# An antibody Fv against a DUF2922 protein

The starting design is an antibody Fv that sits along a helix of a DUF2922 domain-containing protein from Bacillales. Every structure and outcome described here is computed, and none is measured.

Target sequence: MAKTLELIFTTTAGKDVTLSVDEPRADVTDAELIAGMQAIITHNVFEVEGSPLGTVKGARVVERNIVEYQV

Starting design: VH: QVQLVQSGGEVKKPGASVKVSCKASGYSFSVLPISWVRQAPGQGLEWMGWILDLTSKTNYEQKFQGRVTMTTDTSTGTAYMELRSLTSDDTAVYYCARPEFPEDPWRLGAELDVWGQGTTVTVSS VL: DIQLTQSPDSLAVSLGERATINCKSSQSLYDDVLKVEQLAWYQQKPGQPPKLLIYWASTRASGVPDRFSGSGSGTDFTLTISSLQAEDVAVYYCQQSVTRTYTFGGGTKVDIK

Co-folded model of the target and the binder:
Amino acid sequence: MAKTLELIFTTTAGKDVTLSVDEPRADVTDAELIAGMQAIITHNVFEVEGSPLGTVKGARVVERNIVEYQV
Amino acid sequence: QVQLVQSGGEVKKPGASVKVSCKASGYSFSVLPISWVRQAPGQGLEWMGWILDLTSKTNYEQKFQGRVTMTTDTSTGTAYMELRSLTSDDTAVYYCARPEFPEDPWRLGAELDVWGQGTTVTVSS
Amino acid sequence: DIQLTQSPDSLAVSLGERATINCKSSQSLYDDVLKVEQLAWYQQKPGQPPKLLIYWASTRASGVPDRFSGSGSGTDFTLTISSLQAEDVAVYYCQQSVTRTYTFGGGTKVDIK
Repeated sequence: MAKTLELIFTTTAGKDVTLSVDEPRADVTDAELIAGMQAIITHNVFEVEGSPLGTVKGARVVERNIVEYQV
Repeated sequence: QVQLVQSGGEVKKPGASVKVSCKASGYSFSVLPISWVRQAPGQGLEWMGWILDLTSKTNYEQKFQGRVTMTTDTSTGTAYMELRSLTSDDTAVYYCARPEFPEDPWRLGAELDVWGQGTTVTVSS
Repeated sequence: DIQLTQSPDSLAVSLGERATINCKSSQSLYDDVLKVEQLAWYQQKPGQPPKLLIYWASTRASGVPDRFSGSGSGTDFTLTISSLQAEDVAVYYCQQSVTRTYTFGGGTKVDIK
């Protein structure tokens, strides 16, 4: 299953916004990730209902694993 | 120390395309934004656009919309700028630039601290 | 779009004297999200790429001599060279980054009188 890096922000209006990056590099450090997310805020690339991204809330890697049971 | 090394100068005919490369050395900073700036002979600096490598999001200055494509290759630490449908007005030195990786990543700004040496593109018949 | 107007277009200053360059913006450059003035100053010598001098209006970049200082807020910004040296002969540009599209000023050429 493909891994997805979820970048979680809060807009200036207080809404949570998640941006997804497919197949992230395994070797991205915490400092690089913070810098990359700050770059997204600094470059003002995304708005929700007129409100830009304001702060970094978090980041996570999401991976789906399926275990099949014989029932 | 981070250095940006650009591809060599090119001479092109009107209507052709050019693709300029910009390779980072030193630390791996592929997640940092990269801007492209050009300067026609005797003229000032003209921002063309930026690419945010982490998301592959781009933003181009309006006059270049439809003619420019900015990409990155994370595995080699290389950024590319392709400009299509060249005219003599596109004769310029083309620079890549980006911030230095900050001591405090929460402080990352939009300043262009590290510049490539420039690539001269000459468009003539 | 944010327009940046630099003044003067050129100036000649005696060695050791003060040089003052102004940059005026059509809109405030204060970034409410980052809480900084999003204005930078660059120096460009002939045949070289630009070099960052000042960012956030007044913060000197690493390795930039103390004689370079930036000031201002909102729409009015100033670059000051307190004691001009021979190596400071260059063109100086201001640049805003408060919007998604960056804007450079038209440049100010500094020469020795």

Binder residues are marked HC (heavy chain) or LC (light chain), and unmarked residues belong to the target. Numbering runs sequentially along each chain and follows no antibody scheme.

The target helix spans A31 to H43. In CDR-H3, HC F101, HC P105, HC W106 and HC L108 follow it from A31 to T42. CDR-H1 reaches R25, E32, A39 and H43, while CDR-H2 covers H43 and a nonpolar patch made of L7, G36, I40 and V45. The light chain meets the helix's far end and the nearby loop residue N44, along with G54.

## CDR-H2 and its surroundings

The first variant is HC L54Y, replacing a leucine that rests against L7 and G36. It comes out far behind the starting design in the prediction, and no reliable pose emerges. Plausibly, tyrosine's polar hydroxyl has no place in this nonpolar patch.

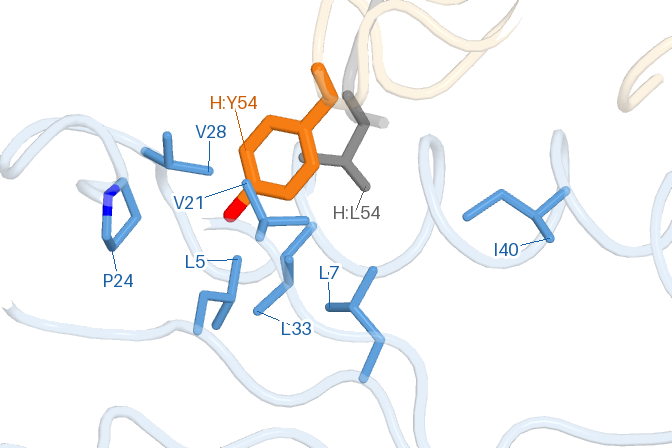
HC L54Y is overlaid on the earlier pose near L7, L33 and I40, with the old side chain gray, the new one orange and target residues blue. Dashes in these pictures mark polar contacts in a single prediction; the discussion ignores those that don't recur across predictions.

HC L32N/W50H changes a leucine that grazes A35 and a tryptophan that lies against H43 and V45. The pair is predicted to diminish binding sharply. The Fv cannot be placed with confidence. Losing the broad indole surface may matter, but so may putting a polar residue into CDR-H1.

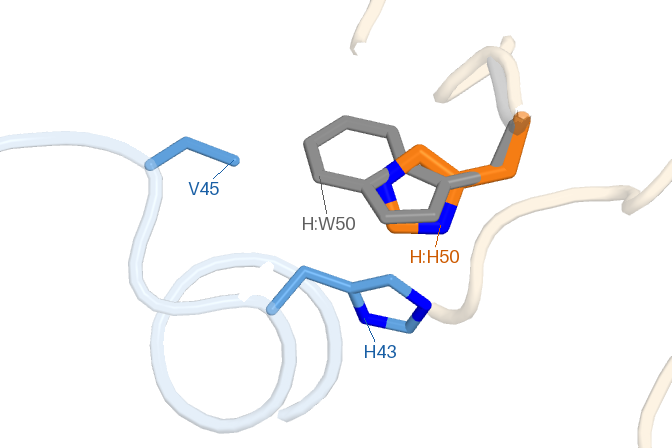
HC W50H is overlaid on the earlier pose beside H43 and V45.

In HC T55R/LC V33L, the original threonine touches I40 and the valine touches G54. This variant is far inferior by the score, again without a dependable pose. A long, charged arginine beside I40 is a reasonable suspect, although its effect cannot be separated from the leucine's.

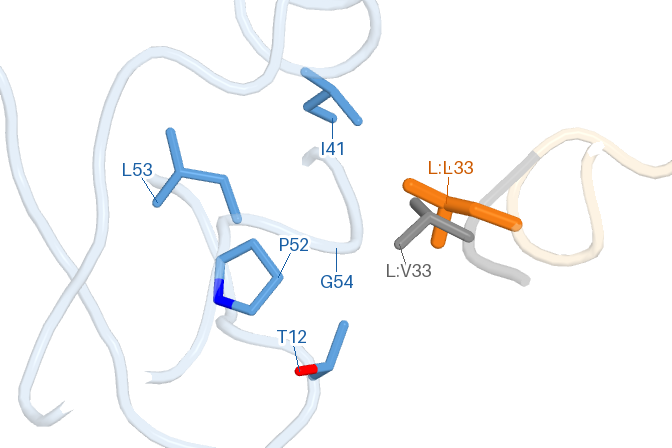
LC V33L is shown with T12, I41, P52, L53 and G54.

HC L52I moves the branch point of a side chain contacting I40, H43 and V45. The prediction is essentially unchanged, so the starting design stays. Isoleucine keeps I40 and H43 but gives up V45, suggesting some freedom of shape at this position.

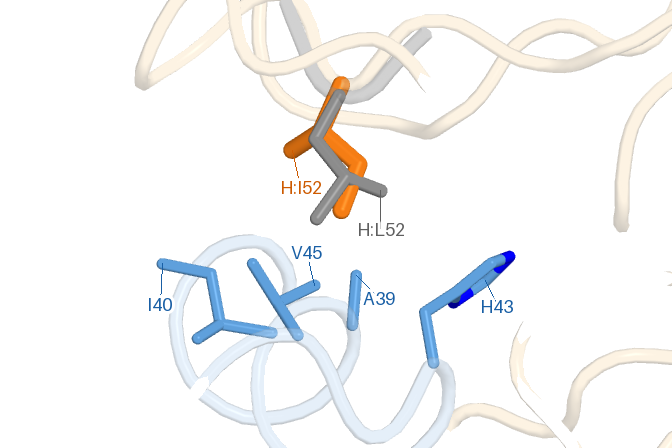
HC L52I is shown among A39, I40, H43 and V45.

## CDR-H3 and CDR-H1 along the helix

HC W106R replaces a tryptophan that contacts I34, Q38 and V56 and hydrogen-bonds to Q38 through its backbone. The mutation is predicted to boost binding and is carried forward. Arginine still lies against I34 and now hydrogen-bonds to the backbone of V56. It probably suits this spot because it combines a nonpolar stem with a tip that donates hydrogen bonds. Elsewhere, HC L54 gains L33, LC R100 gains V45, and LC V33 shifts from G54 to P52.

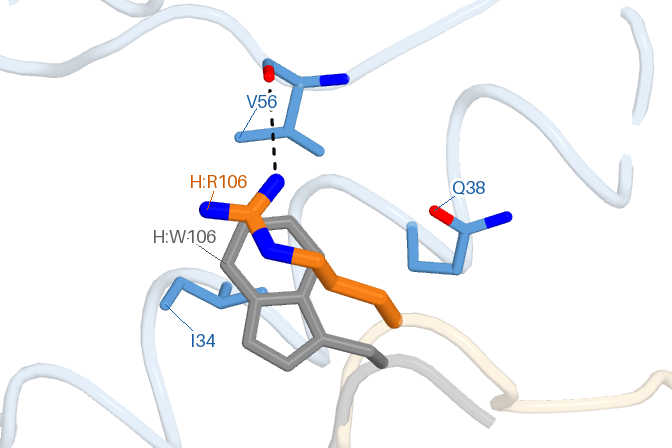
HC W106R is shown with I34, Q38 and V56.

Next comes HC V31T/L32I. The valine at this stage touches V28 and E32, and the leucine only brushes A35. The variant finishes level with the best design so far and is set aside. Threonine contacts E32 and bonds to its backbone, a main-chain hydrogen bond forms with G36, and isoleucine remains marginal. HC R106, however, loses its bond to V56, so gains and losses may cancel.

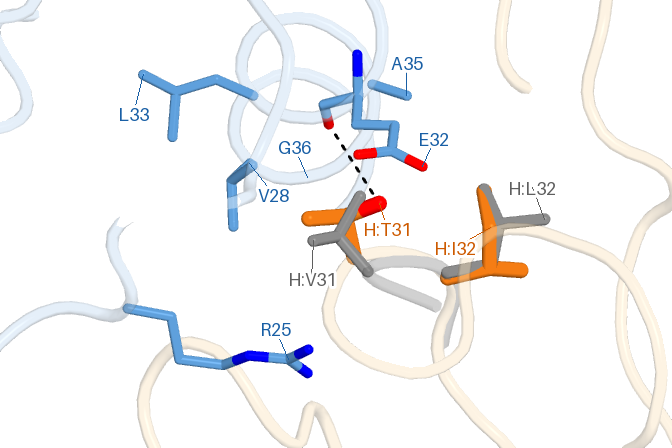
HC V31T/L32I is shown near V28, E32, A35 and G36.

## Around I40 and H43

HC T55V/LC D31S alters the threonine against I40 and an aspartate with no lasting target contact. It comes out ahead in the prediction, and both mutations are kept. Valine touches I40 and F46, while the serine makes no persistent contact. HC K57 also gains F46 and HC A110 gains H43, though a few contacts go, including that of HC L52 with I40. Exchanging a hydroxyl for a methyl group plausibly suits this nonpolar surface, but an indirect contribution from the serine remains possible.

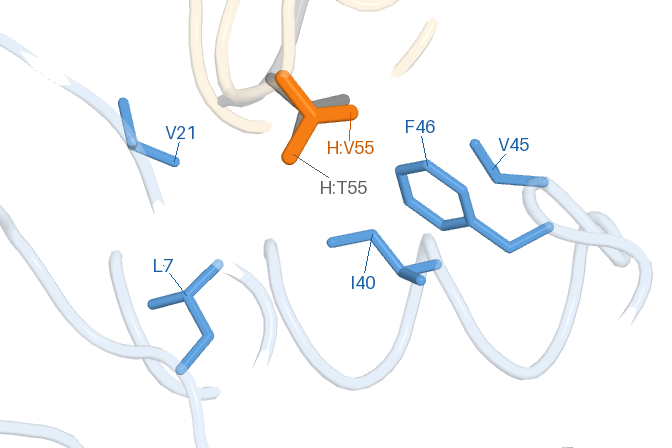
HC T55V is shown with L7, V21, I40, V45 and F46.

HC L54F/LC Y102T replaces a leucine now resting on G36 and a tyrosine that both touches and hydrogen-bonds to H43. By the score it is a tie, and neither mutation is retained. Phenylalanine spreads across L5, L7, L33, G36 and I40, whereas threonine lets go of H43, so one change may offset the other. Since a ring can fit here, the earlier trouble with HC L54Y more likely involves its hydroxyl.

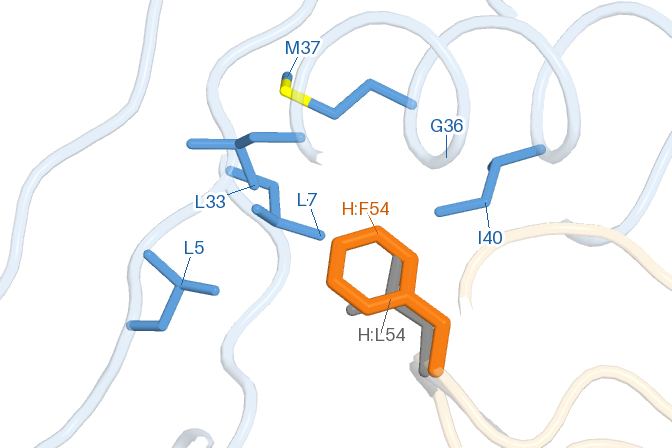
HC L54F is shown among L5, L7, L33, G36, M37 and I40.

In HC G109M/LC Q38E, the glycine being replaced skims T42 and H43, and the glutamine skims T42. The variant falls far behind in the prediction. Methionine reaches A35 and A39, and glutamate finds no stable partner. Meanwhile HC P105 loses A31, HC R106 loses I34 and HC L108 loses A39. Added bulk probably pries CDR-H3 away from the helix, though the new charge may share the blame.

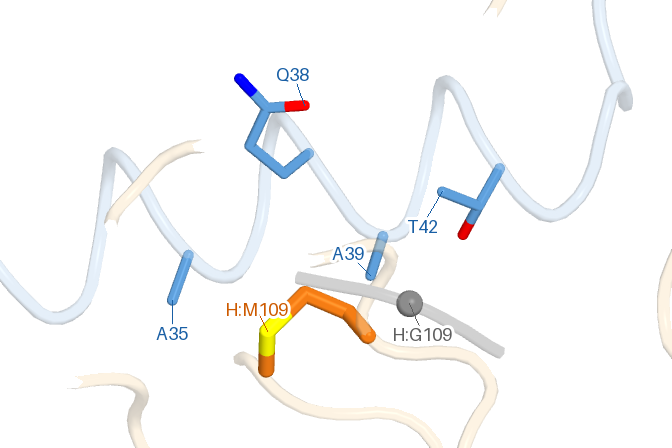
HC G109M is shown beside A35, Q38, A39 and T42.

HC P33F/L52V changes a proline lying on A39 and H43 and a leucine now only grazing I40 and V45. Predicted binding hardly moves, and the pair is dropped. Phenylalanine touches H43 alone, and valine touches V45. HC D53 gains a salt bridge with R25, but HC W50 and HC A110 both lose H43, which looks like a roughly even trade.

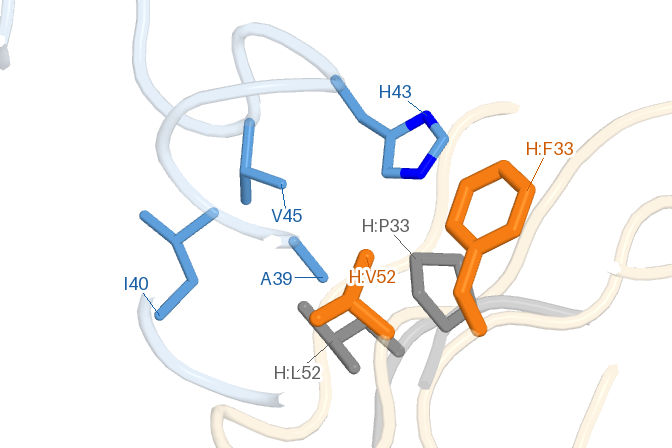
HC P33F/L52V is shown with A39, I40, H43 and V45.

HC P33L/F101M replaces the same proline together with a phenylalanine covering A31, E32 and A35. It is neither superior nor inferior by the score, so the best design so far stands. Leucine keeps H43, and methionine keeps E32 and A35. Several contacts disappear, and the remaining ones do not explain why this costs so little.

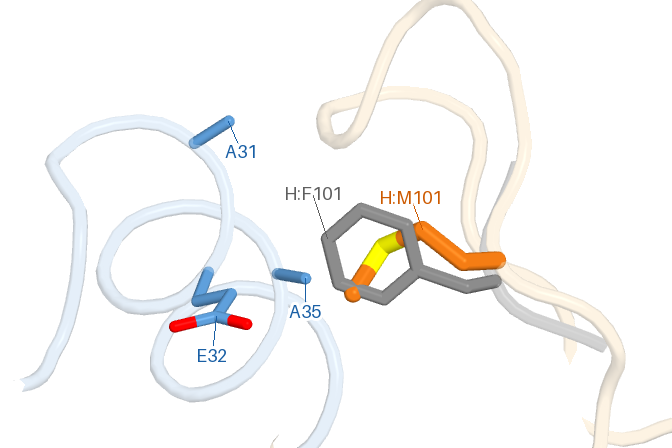
HC F101M is shown against A31, E32 and A35.

HC L52D puts aspartate in place of the leucine that lightly touches I40 and V45. This is predicted to diminish binding greatly. Aspartate only brushes I40 and H43, while HC K57 loses F46 and HC P105 loses A31. Variants with isoleucine or valine here hold level, so the likely cost is shielding a charge from water beside a nonpolar surface. Even a lightly engaged position can have strict chemical needs.

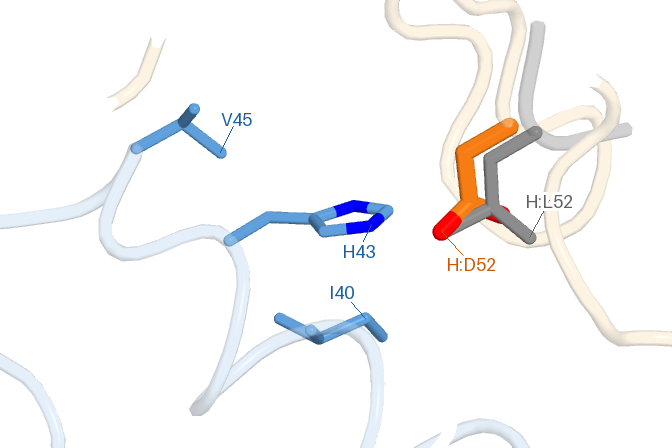
HC L52D is shown near I40, H43 and V45.

## The ends of the helix and the R25 loop

HC V31Y/LC Y102F changes the valine against E32 and the tyrosine that touches and bonds to H43. The variant is superior by the score and becomes the best design so far. The new tyrosine lies against R25, V28 and L33, and phenylalanine stays on H43 without the hydrogen bond. HC L52 gains A39 and H43, and HC L54 gains L7, although HC V55 loses F46. A ring spanning loop and helix may account for the gain, but the two mutations are not separated here.

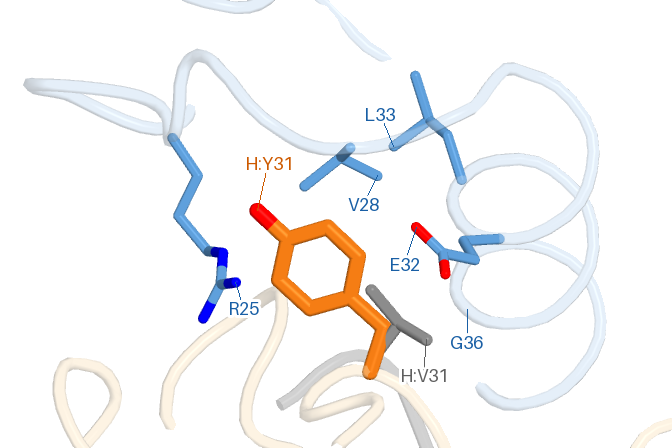
HC V31Y is shown with R25, V28, E32, L33 and G36.

HC Y31Q then changes only that tyrosine, which contacts R25, V28 and L33. It comes out behind in the prediction, so tyrosine stays. Glutamine touches V28 and E32, HC L54 loses L33 and M37, and framework residue HC T74 loses its backbone hydrogen bond to R25. This supports a role for the ring, which probably offers a broader, more rigid surface than glutamine does.

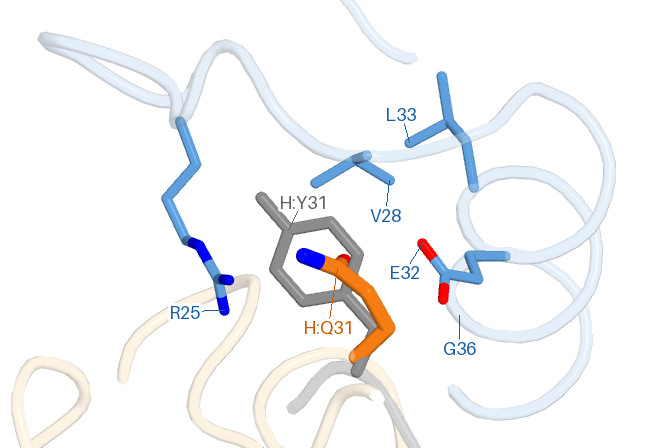
HC Y31Q is shown near R25, V28, E32 and L33.

HC P105H replaces the proline nestled against A31, I34 and A35. The result is inferior by the score and is discarded. Histidine retains A31 and I34 but misses A35. HC R106 also loses its bond to V56, and HC Y31 loses R25. Proline's restricted backbone may help hold the neighbouring arginine in position.

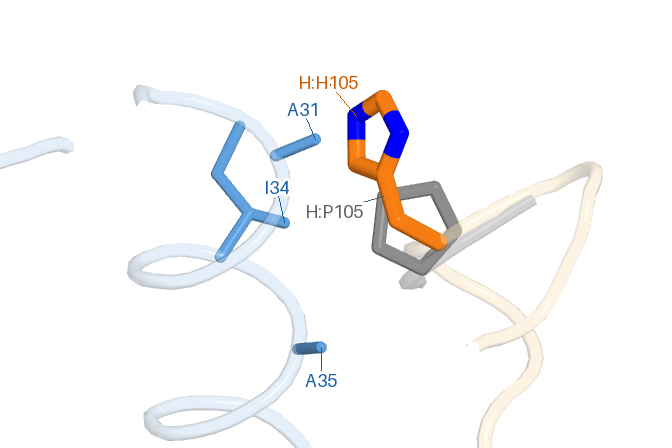
HC P105H is shown beside A31, I34 and A35.

## The whole interface

The best design overall carries HC V31Y/T55V/W106R and LC D31S/Y102F. It comes out far ahead of the start in the prediction, with moderate confidence in the modelled interface.

Final design: VH: QVQLVQSGGEVKKPGASVKVSCKASGYSFSYLPISWVRQAPGQGLEWMGWILDLVSKTNYEQKFQGRVTMTTDTSTGTAYMELRSLTSDDTAVYYCARPEFPEDPRRLGAELDVWGQGTTVTVSS VL: DIQLTQSPDSLAVSLGERATINCKSSQSLYSDVLKVEQLAWYQQKPGQPPKLLIYWASTRASGVPDRFSGSGSGTDFTLTISSLQAEDVAVYYCQQSVTRTFTFGGGTKVDIK

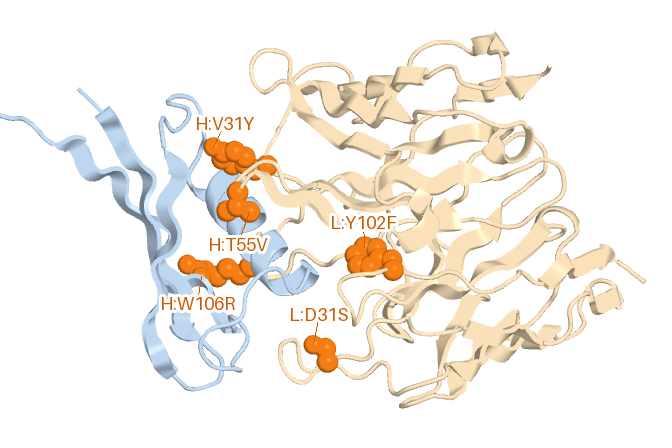
The final complex is shown with the target pale blue, the binder pale orange and side chains that differ from the start as orange spheres.

The predictions favor nonpolar coverage of the helix and its adjoining patch. HC L54 lies against L7, L33, G36, M37 and I40, supported by aliphatic side chains at HC 52 and HC 55. H43 is surrounded by HC P33, HC W50, HC L52 and LC F102. At the helix's start, the favored residues are an aromatic HC 31 reaching the R25 loop and a proline at HC 105, while HC 101 appears to accept methionine as well as phenylalanine. Hydrogen bonds sit around the edges, notably from HC R106 to the V56 backbone and from LC R100 to the N44 backbone.

The predictions argue against aspartate at HC 52, tyrosine at HC 54, glutamine at HC 31 and histidine at HC 105. With less certainty, because the evidence comes from paired mutations, they also discourage charge at HC 55, a smaller polar ring at HC 50 and bulk in place of HC G109.